Client: The target is a bacterial sugar ABC transporter ATP-binding protein: MIILENVSLDYPILDIGSHSLQVALTQKVKGLIGGKIGYSSNKACVKAIDEISLEIKDGQRIGIIGHNGSGKTSLLRLMSGIYSPTQGNIFIKGKIQSLTDFSLGMDPDVSGIKNIIFRLVFMGYTYTKAKQAIEEIVNFSELTEFIHLPMRTYSTGMFLRLAFAISTHLPPDILILDEVIGAGDESFKQKALARLDYLFTKSRIVILSSHDLGAVQKYCSHVILLNKGKIIAKGSPEEVIEAYLKQSSFAKTSIQ

The starting minibinder is: DDDLDDDSDEFDDNDPDAREKFVARIAVKALRRRPEQTFNVLRHVRRTGGSDEHERILARLGRYLRRHDPALYRLFREALAAQ

This is the structural model for those sequences.
């Protein structure tokens, strides 16, 4: 179960003591991220998430859609427990596996096999359970020949394969996925999709942020549309995706 | 624990103390890079029923920080006391 009560997440804008510089930074940030500019504690800030209330119950499969800069990643980090809200309350019950911040709990100077142990123990496994998971994780990631090398030597694709294998080794209570995970390696993508199908049936809650609207339609029970840190629509995949596409189609029609 | 300063990637896999030192060493590196995010994860794992090993790793981490990074130790203590 996940409950958000009037949740906001603010990033402070640097206050350098020059009003001209502060105004220029505020305008640049507003133009780049599309978020609202708000003031908290007498300082300019960017509201990445702006008063979101949401309840996610067991059995739900939530798709999060919206333009880049709408707050999707910030919302995933809040629901994963990685970020604390600036305002409001979050209640999370259950073990979380999140693919939003792979490097947290991993060390590039340490071998892949040691990082498997560290990441799992860091996330609450016993050492015995973490050790028992090594063989399956290595086989799934297809990194047997490299697993004893420091992770700083891994390509981006190798890193993502290992991180995915660790994070999806067992079904969590709450699974949080960012679309970036499957991109780039076609041969591994099919294996990853099969693993995700399994996890979707076994996890109590799944939260998926994806630009692949077909996957959102197929796998999600509910969809939310973010814009400027706010939920502007929620409901069935059909209703919310249709609303999103109409908004995007209108924007594309006006570009020529 | 002075042993957390050892940069070796090798340890006796059958020694529980060596295993816990290894995890604590990596956790110190994570805390130094992203302290707030790391504290939030450690606190969440503790709330959701972390193992006795996880509690021992937190204790070792606290002792190390108290000796070697008192400013980060104060944040660590505050983060774990927060609910």
């Amino acid at each position: 179960m996940i409950i958000l009560e009037n949740v906001s997440l603010d990033y402070p804008i640097l206050d350098i003591g020059s009003h001209s510089l502060q105004v220029a930074l505020t305008q640049k940030v507003k133009g780049l991220i599309g978020g609202k500019i708000g003031y908290s504690s007498n300082k300019a800030c960017v509201k990445a998430i702006d008063e979101i209330s949401l309840e996610i119950k067991d059995g739900q499969r939530i798709g999060i859609i919206g333009h880049n800069g709408s707050g999707k990643t910030s919302l995933l980090r809040l629901m994963s427990g990685i970020y604390s809200p600036t305002q409001g309350n979050i209640f999370i019950k259950g073990k979380i596996q999140s693919l939003t911040d792979f490097s947290l709990g991993m060390d590039p100077d340490v071998s892949g096999i040691k990082n498997i142990i560290f990441r799992l123990v860091f996330m609450g496994y016993t050492y015995t359970k973490a050790k028992q998971a090594i063989e399956e994780i290595v086989n799934f990631s297809e990194l047997t020949e490299f697993i004893h090398l420091p992770m700083r030597t891994y390509s981006t694709g190798m890193f993502l394969r290992l991180a995915f294998a660790i994070s999806t080794h067992l079904p969590p209570d709450i699974l949080i996925l960012d679309e970036v995970i499957g991109a780039g390696d076609e041969s591994f993508k099919q294996k990853a999709l099969a693993r995700l199908d399994y996890l979707f049936t076994k996890s109590r809650i799944v939260i998926l942020s994806s630009h692949d609207l077909g996957a959102v339609q197929k796998y999600c029970s509910h969809v939310i549309l973010l814009n400027k840190g706010k939920i502007i629509a929620k409901g069935s995949p059909e209703e919310v995706i249709e609303a999103y596409l109409k908004q995007s189609s209108f924007a594309k029609t006006s570009i020529q | 624990d002075d042993d957390l300063d050892d940069d070796s990637d090798e340890f006796d896999d059958n020694d529980p103390d060596a295993r816990e030192k290894f995890v604590a060493r990596i956790a110190v590196k994570a805390l130094r890079r992203r302290p707030e995010q790391t504290f939030n994860v450690l606190r969440h794992v503790r709330r959701t029923g972390g193992s006795d090993e996880h509690e021992r790793i937190l204790a070792r981490l606290g002792r190390y920080l108290r000796r070697h990074d008192p400013a980060l130790y104060r944040l660590f203590r505050e983060a774990l006391a927060a609910q």

Consultant: All structures and shifts in binding here are predictions, not measurements.

Client: What does changing the binder's Gln37 to Glu do?

Consultant: It is predicted to be neutral, so the starting design remains the running best. Glu keeps the contacts with target Ile82 and Tyr83, but leaves Leu104 and sits near the like-charged Asp101, apparently at little cost.

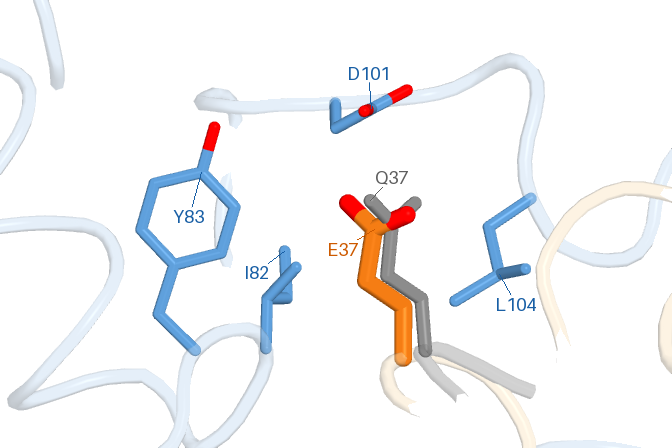
Gln37 to Glu, with the old side chain gray, the new one orange, and target Ile82, Tyr83, Asp101 and Leu104 blue. Only one of the repeated predictions is pictured each time, with dashes for its possible hydrogen bonds; only those that persist from model to model count as bonds in the text.

Client: And Val41 to Leu?

Consultant: The modelled interface holds level, and Val stays. Both side chains reach target Phe122 from helix 2, while Leu trades Met123 for Leu104, plausibly an even hydrophobic exchange.

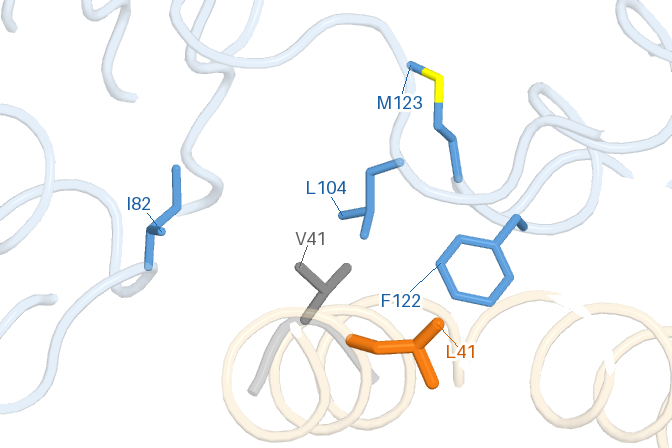
Val41 to Leu, with target Leu104, Phe122 and Met123.

Client: What about Phe11 to Asp, Ile26 to Ala and Glu36 to Asp?

Consultant: This variant is predicted to diminish binding and is dropped. The binder's loop residue Phe11 lies against target Lys114 and Tyr127, whereas Asp only grazes Lys114. Ala26 keeps target Phe118 but loses Asp107 and Val110, and position 36 has little contact to lose. Reduced packing is the likely cause, though no single change can be blamed.

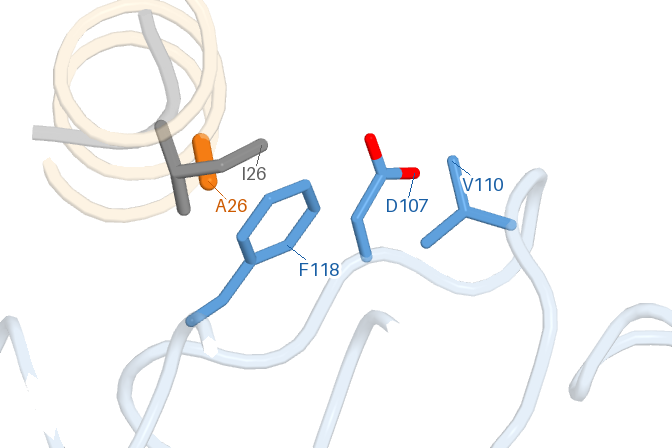
Ile26 to Ala, with target Asp107, Val110 and Phe118.

Client: Lys29 to Tyr, Arg33 to Gln and Leu42 to Glu?

Consultant: The modelled interface deteriorates, so none is kept. The binder docks differently, Tyr29 meets target Asp107 without lysine's salt bridge, and Gln33 rests on target Pro108. Glu42 gives up leucine's contact with target Phe122, a ring that probably suits a charge poorly.

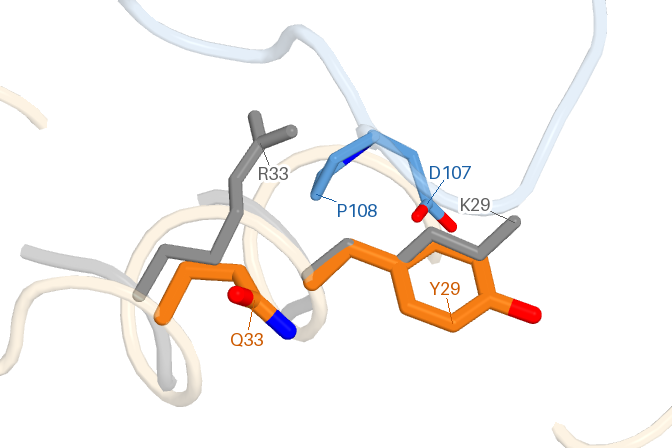
Arg33 to Gln and Lys29 to Tyr near target Asp107 and Pro108, with the old binder overlaid on the new pose.

Client: How does Val23 to Ile fare?

Consultant: It is predicted to boost binding and becomes the running best. This helix 1 position already touches target Phe118 and Val121. With one more carbon it also reaches Tyr127, probably filling the hydrophobic patch more fully.

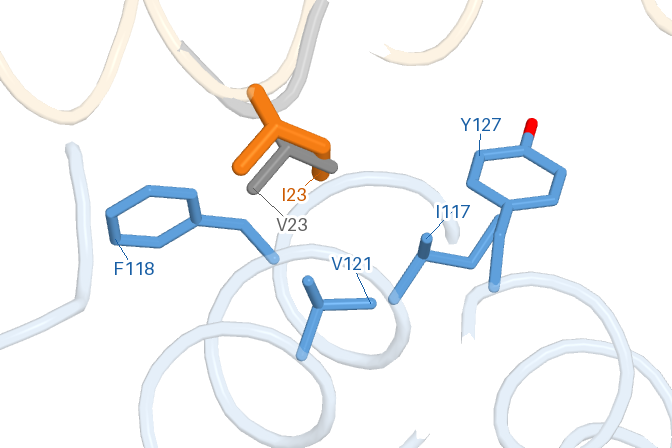
Val23 to Ile, with target Phe118, Val121 and Tyr127.

Client: Phe22 to Trp, Ile26 to Arg and His54 to Leu?

Consultant: That variant is far inferior by the score and is discarded. In the running best, Phe22 touches target Lys114, Ile26 touches target Phe118, and His54 hydrogen-bonds to the backbone of target Val121. Leucine's side chain cannot make that bond, but the variant cannot be placed reliably, so the cause is uncertain.

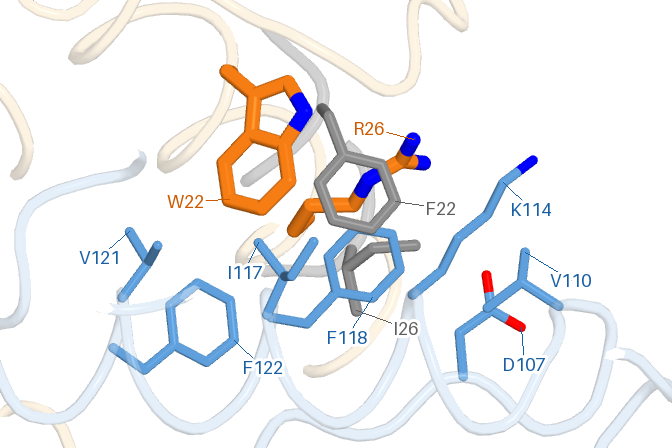
Phe22 to Trp and Ile26 to Arg, with target Asp107, Lys114 and Phe118.

Client: Phe22 to Trp, Ile26 to Lys and Gly49 to Asp?

Consultant: The modelled interface improves, and all three join the running best. The larger ring of Trp22 spans target Phe118 as well as Lys114. Lys26 still lies on target Phe118 and adds a salt bridge to Asp107, while Asp49 pairs with target Lys95 where glycine has no lasting contact. Both packing and charge pairing may help, but their shares cannot be separated.

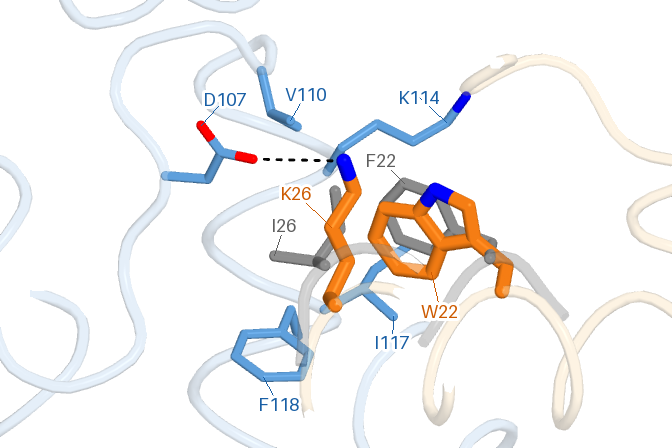
Ile26 to Lys and Phe22 to Trp, with target Asp107, Lys114 and Phe118.

Client: What happens with Lys26 to Tyr?

Consultant: It is predicted to be strongly deleterious, so Lys stays. No dependable binding arrangement emerges. Lysine offers a flexible hydrocarbon stem to target Phe118 and a positive tip to Asp107, a combination that a bulky, neutral ring presumably cannot replace.

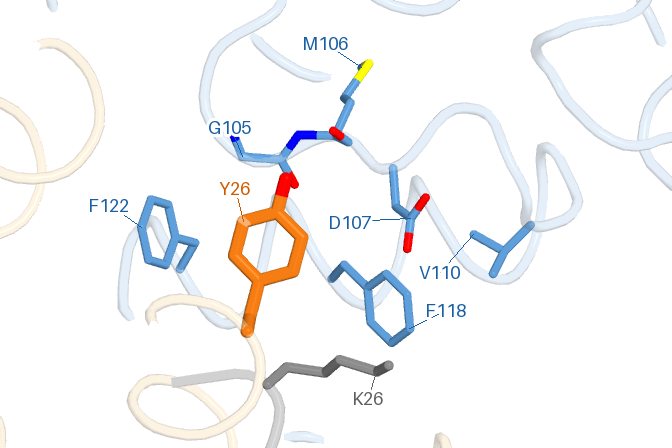
Lys26 to Tyr, with target Asp107, Val110 and Phe118.

Client: Phe11 to Leu, Asn40 to Trp and Thr48 to Arg?

Consultant: Together they are predicted to diminish binding sharply and are left behind. Leu11 still touches target Tyr127. Asn40's hydrogen bonds to target Ser84 and the Ile82 backbone give way to tryptophan leaning on Leu104, and Arg48 brings a like charge near target Lys95. The binder shifts, and its Gln37 leaves target Ile82 and Tyr83. Lost bonds and repulsion could both contribute.

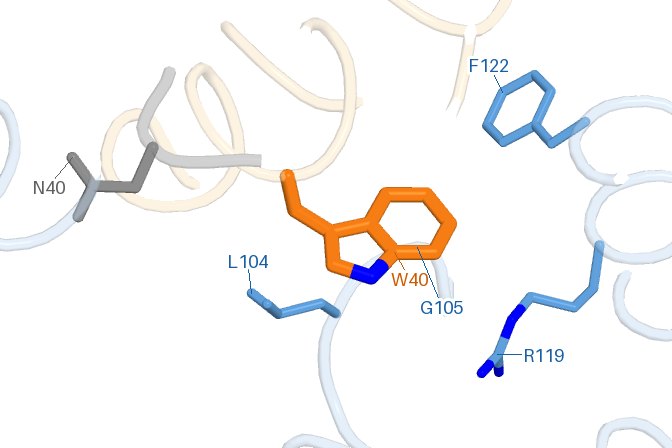
Asn40 to Trp near target Leu104, Arg119 and Phe122, with the old binder overlaid on the new pose.

Client: And Val45 to Ala?

Consultant: This is inferior by the score, and Val remains. Either residue touches target Met123, and binder Lys29 even gains contacts, so the contacts do not readily explain it. Alanine may simply bury less surface.

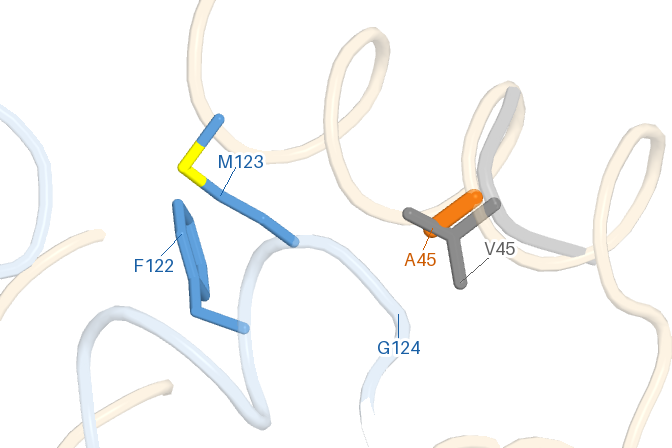
Val45 to Ala, with target Phe122, Met123 and Gly124.

Client: What about Ala27 to Leu?

Consultant: The change is predicted to be beneficial and enters the running best. Alanine hardly reaches target Phe118, whereas leucine extends from helix 1 onto both Phe118 and Phe122, likely filling space beside those nonpolar rings.

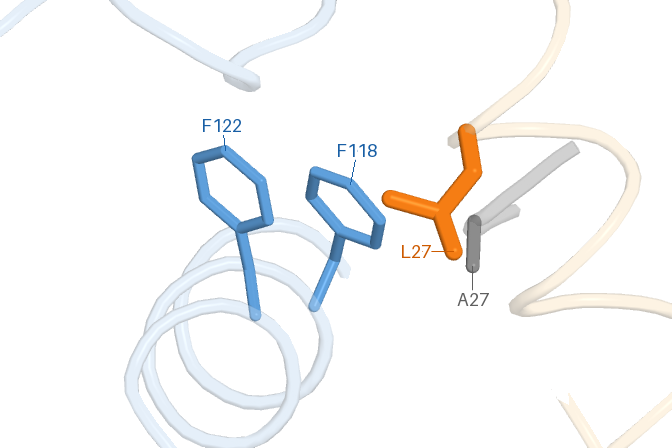
Ala27 to Leu, with target Phe118 and Phe122.

Client: Glu53 to Phe?

Consultant: The modelled interface deteriorates greatly, so Glu is retained. From helix 3, it lies against target Thr126 and Tyr127 and hydrogen-bonds to the latter's backbone. Phe only brushes target Val121 and Phe122 in a different docking arrangement, suggesting that the polar contact helps position the binder.

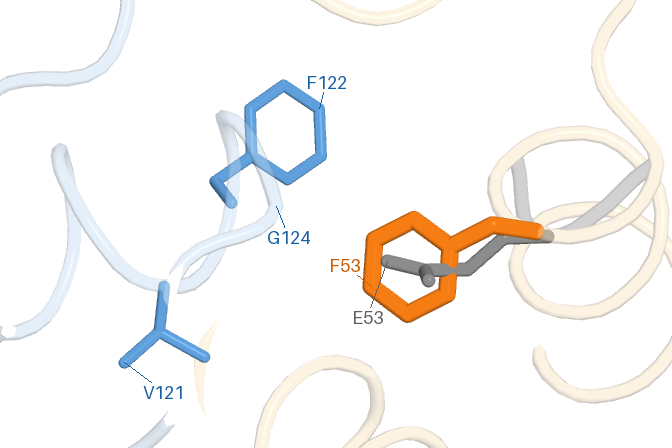
Glu53 to Phe near target Val121, Phe122 and Gly124, with the old binder overlaid on the new pose.

Client: Arg33 to Leu, Val41 to Trp and Ala79 to Trp?

Consultant: The combination is predicted to be highly deleterious and is set aside. Leu33 loses arginine's faint contact with target Met106 and Pro108, and position 79 stays off the interface. Trp41 adds target Leu104 and Arg119 to Phe122. Its bulk might strain the fit, but the contacts give no clear explanation.

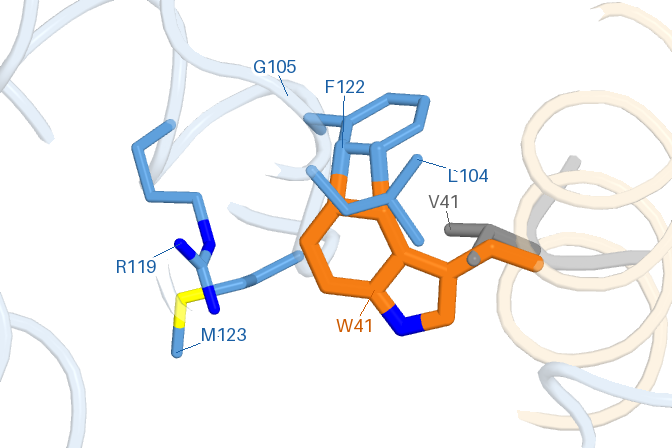
Val41 to Trp, with target Leu104, Arg119 and Phe122.

Client: How about Ala79 to Ile?

Consultant: By the score it roughly ties with the running best, which stands. Neither side chain steadily engages the target from helix 4, which probably explains the indifference.

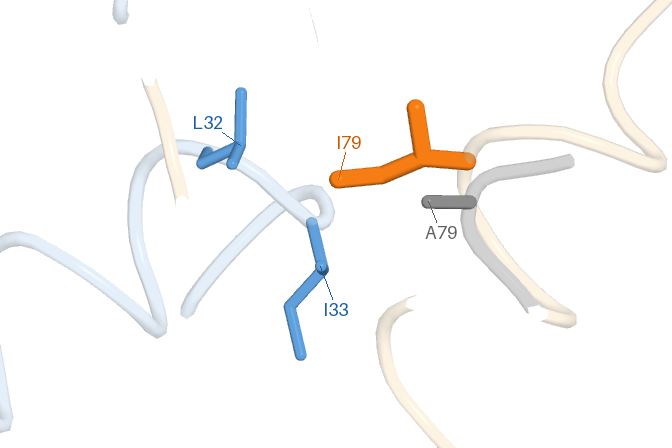
Ala79 to Ile, with target Leu32 and Ile33.

Client: Arg19 to Val, Pro35 to Phe and Gln37 to Met?

Consultant: These are predicted to be neutral overall and are not adopted. Val19 keeps target Tyr127 while removing a positive charge near Lys131, and position 35 remains out of contact. Met37 adds target Asp101 to glutamine's partners, but binder Arg34 loses its salt bridge to that aspartate. Gains and losses may cancel.

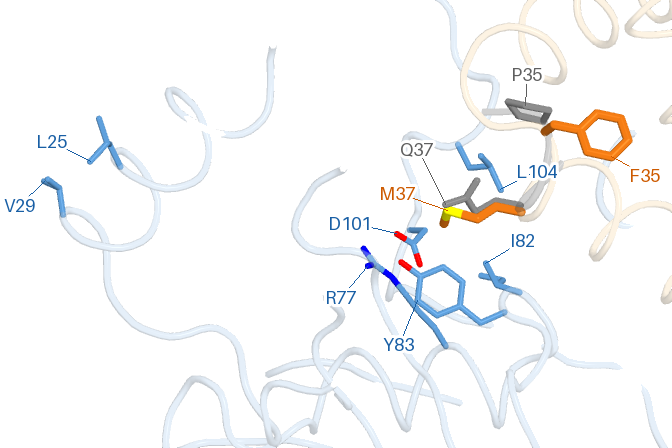
Gln37 to Met and Pro35 to Phe, with target Ile82, Tyr83, Asp101 and Leu104.

Client: And Ile57 to Tyr?

Consultant: Predicted binding is essentially unchanged, so Ile stays. Tyr settles from helix 3 against target Val121, which Ile only skims, yet the added contact brings no evident benefit.

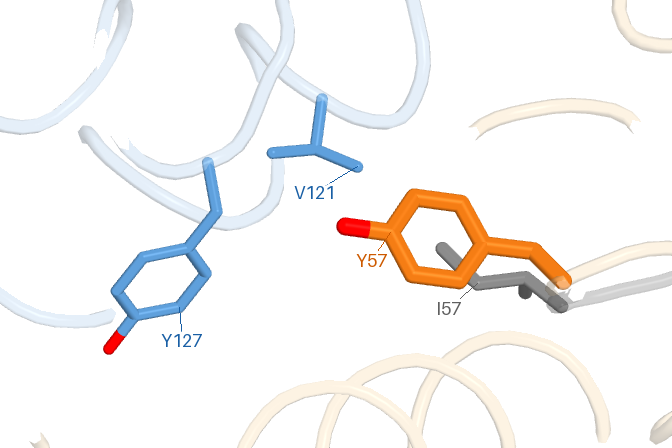
Ile57 to Tyr, with target Val121 and Tyr127.

Client: Which design is best overall?

Consultant: The one carrying Phe22 to Trp, Val23 to Ile, Ile26 to Lys, Ala27 to Leu and Gly49 to Asp. It is far superior to the start by the score, with a confidently predicted interface. Its sequence is: DDDLDDDSDEFDDNDPDAREKWIARKLVKALRRRPEQTFNVLRHVRRTDGSDEHERILARLGRYLRRHDPALYRLFREALAAQ

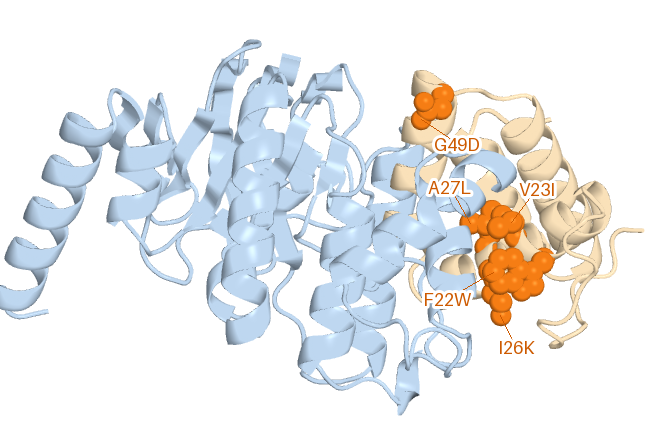
The final complex, with the target pale blue, the binder pale orange and the changed side chains as orange spheres.

Client: What does this target want from a binder?

Consultant: The predictions favor hydrophobic cover over target Phe118, Val121, Phe122, Met123 and Tyr127. The binder supplies it through Trp22, Ile23 and Leu27 on helix 1, Val41, Leu42 and Val45 on helix 2, and Phe11 in a loop. Larger aliphatic side chains at 23 and 27 each help on their own.

Around that patch, they favor complementary charges: binder Lys26 and Lys29 with target Asp107, binder Arg34 with target Asp101, and binder Asp49 with target Lys95. They also favor keeping binder Asn40 and Glu53, which hydrogen-bond to the target's backbone.

They argue against Tyr at binder position 26, Ala at 45 and Phe at 53. Acids at 11 or 42, Ala or Arg at 26, Trp at 40 or 41, Arg at 48 and Leu at 54 are also suspect, though that evidence comes only from combined changes.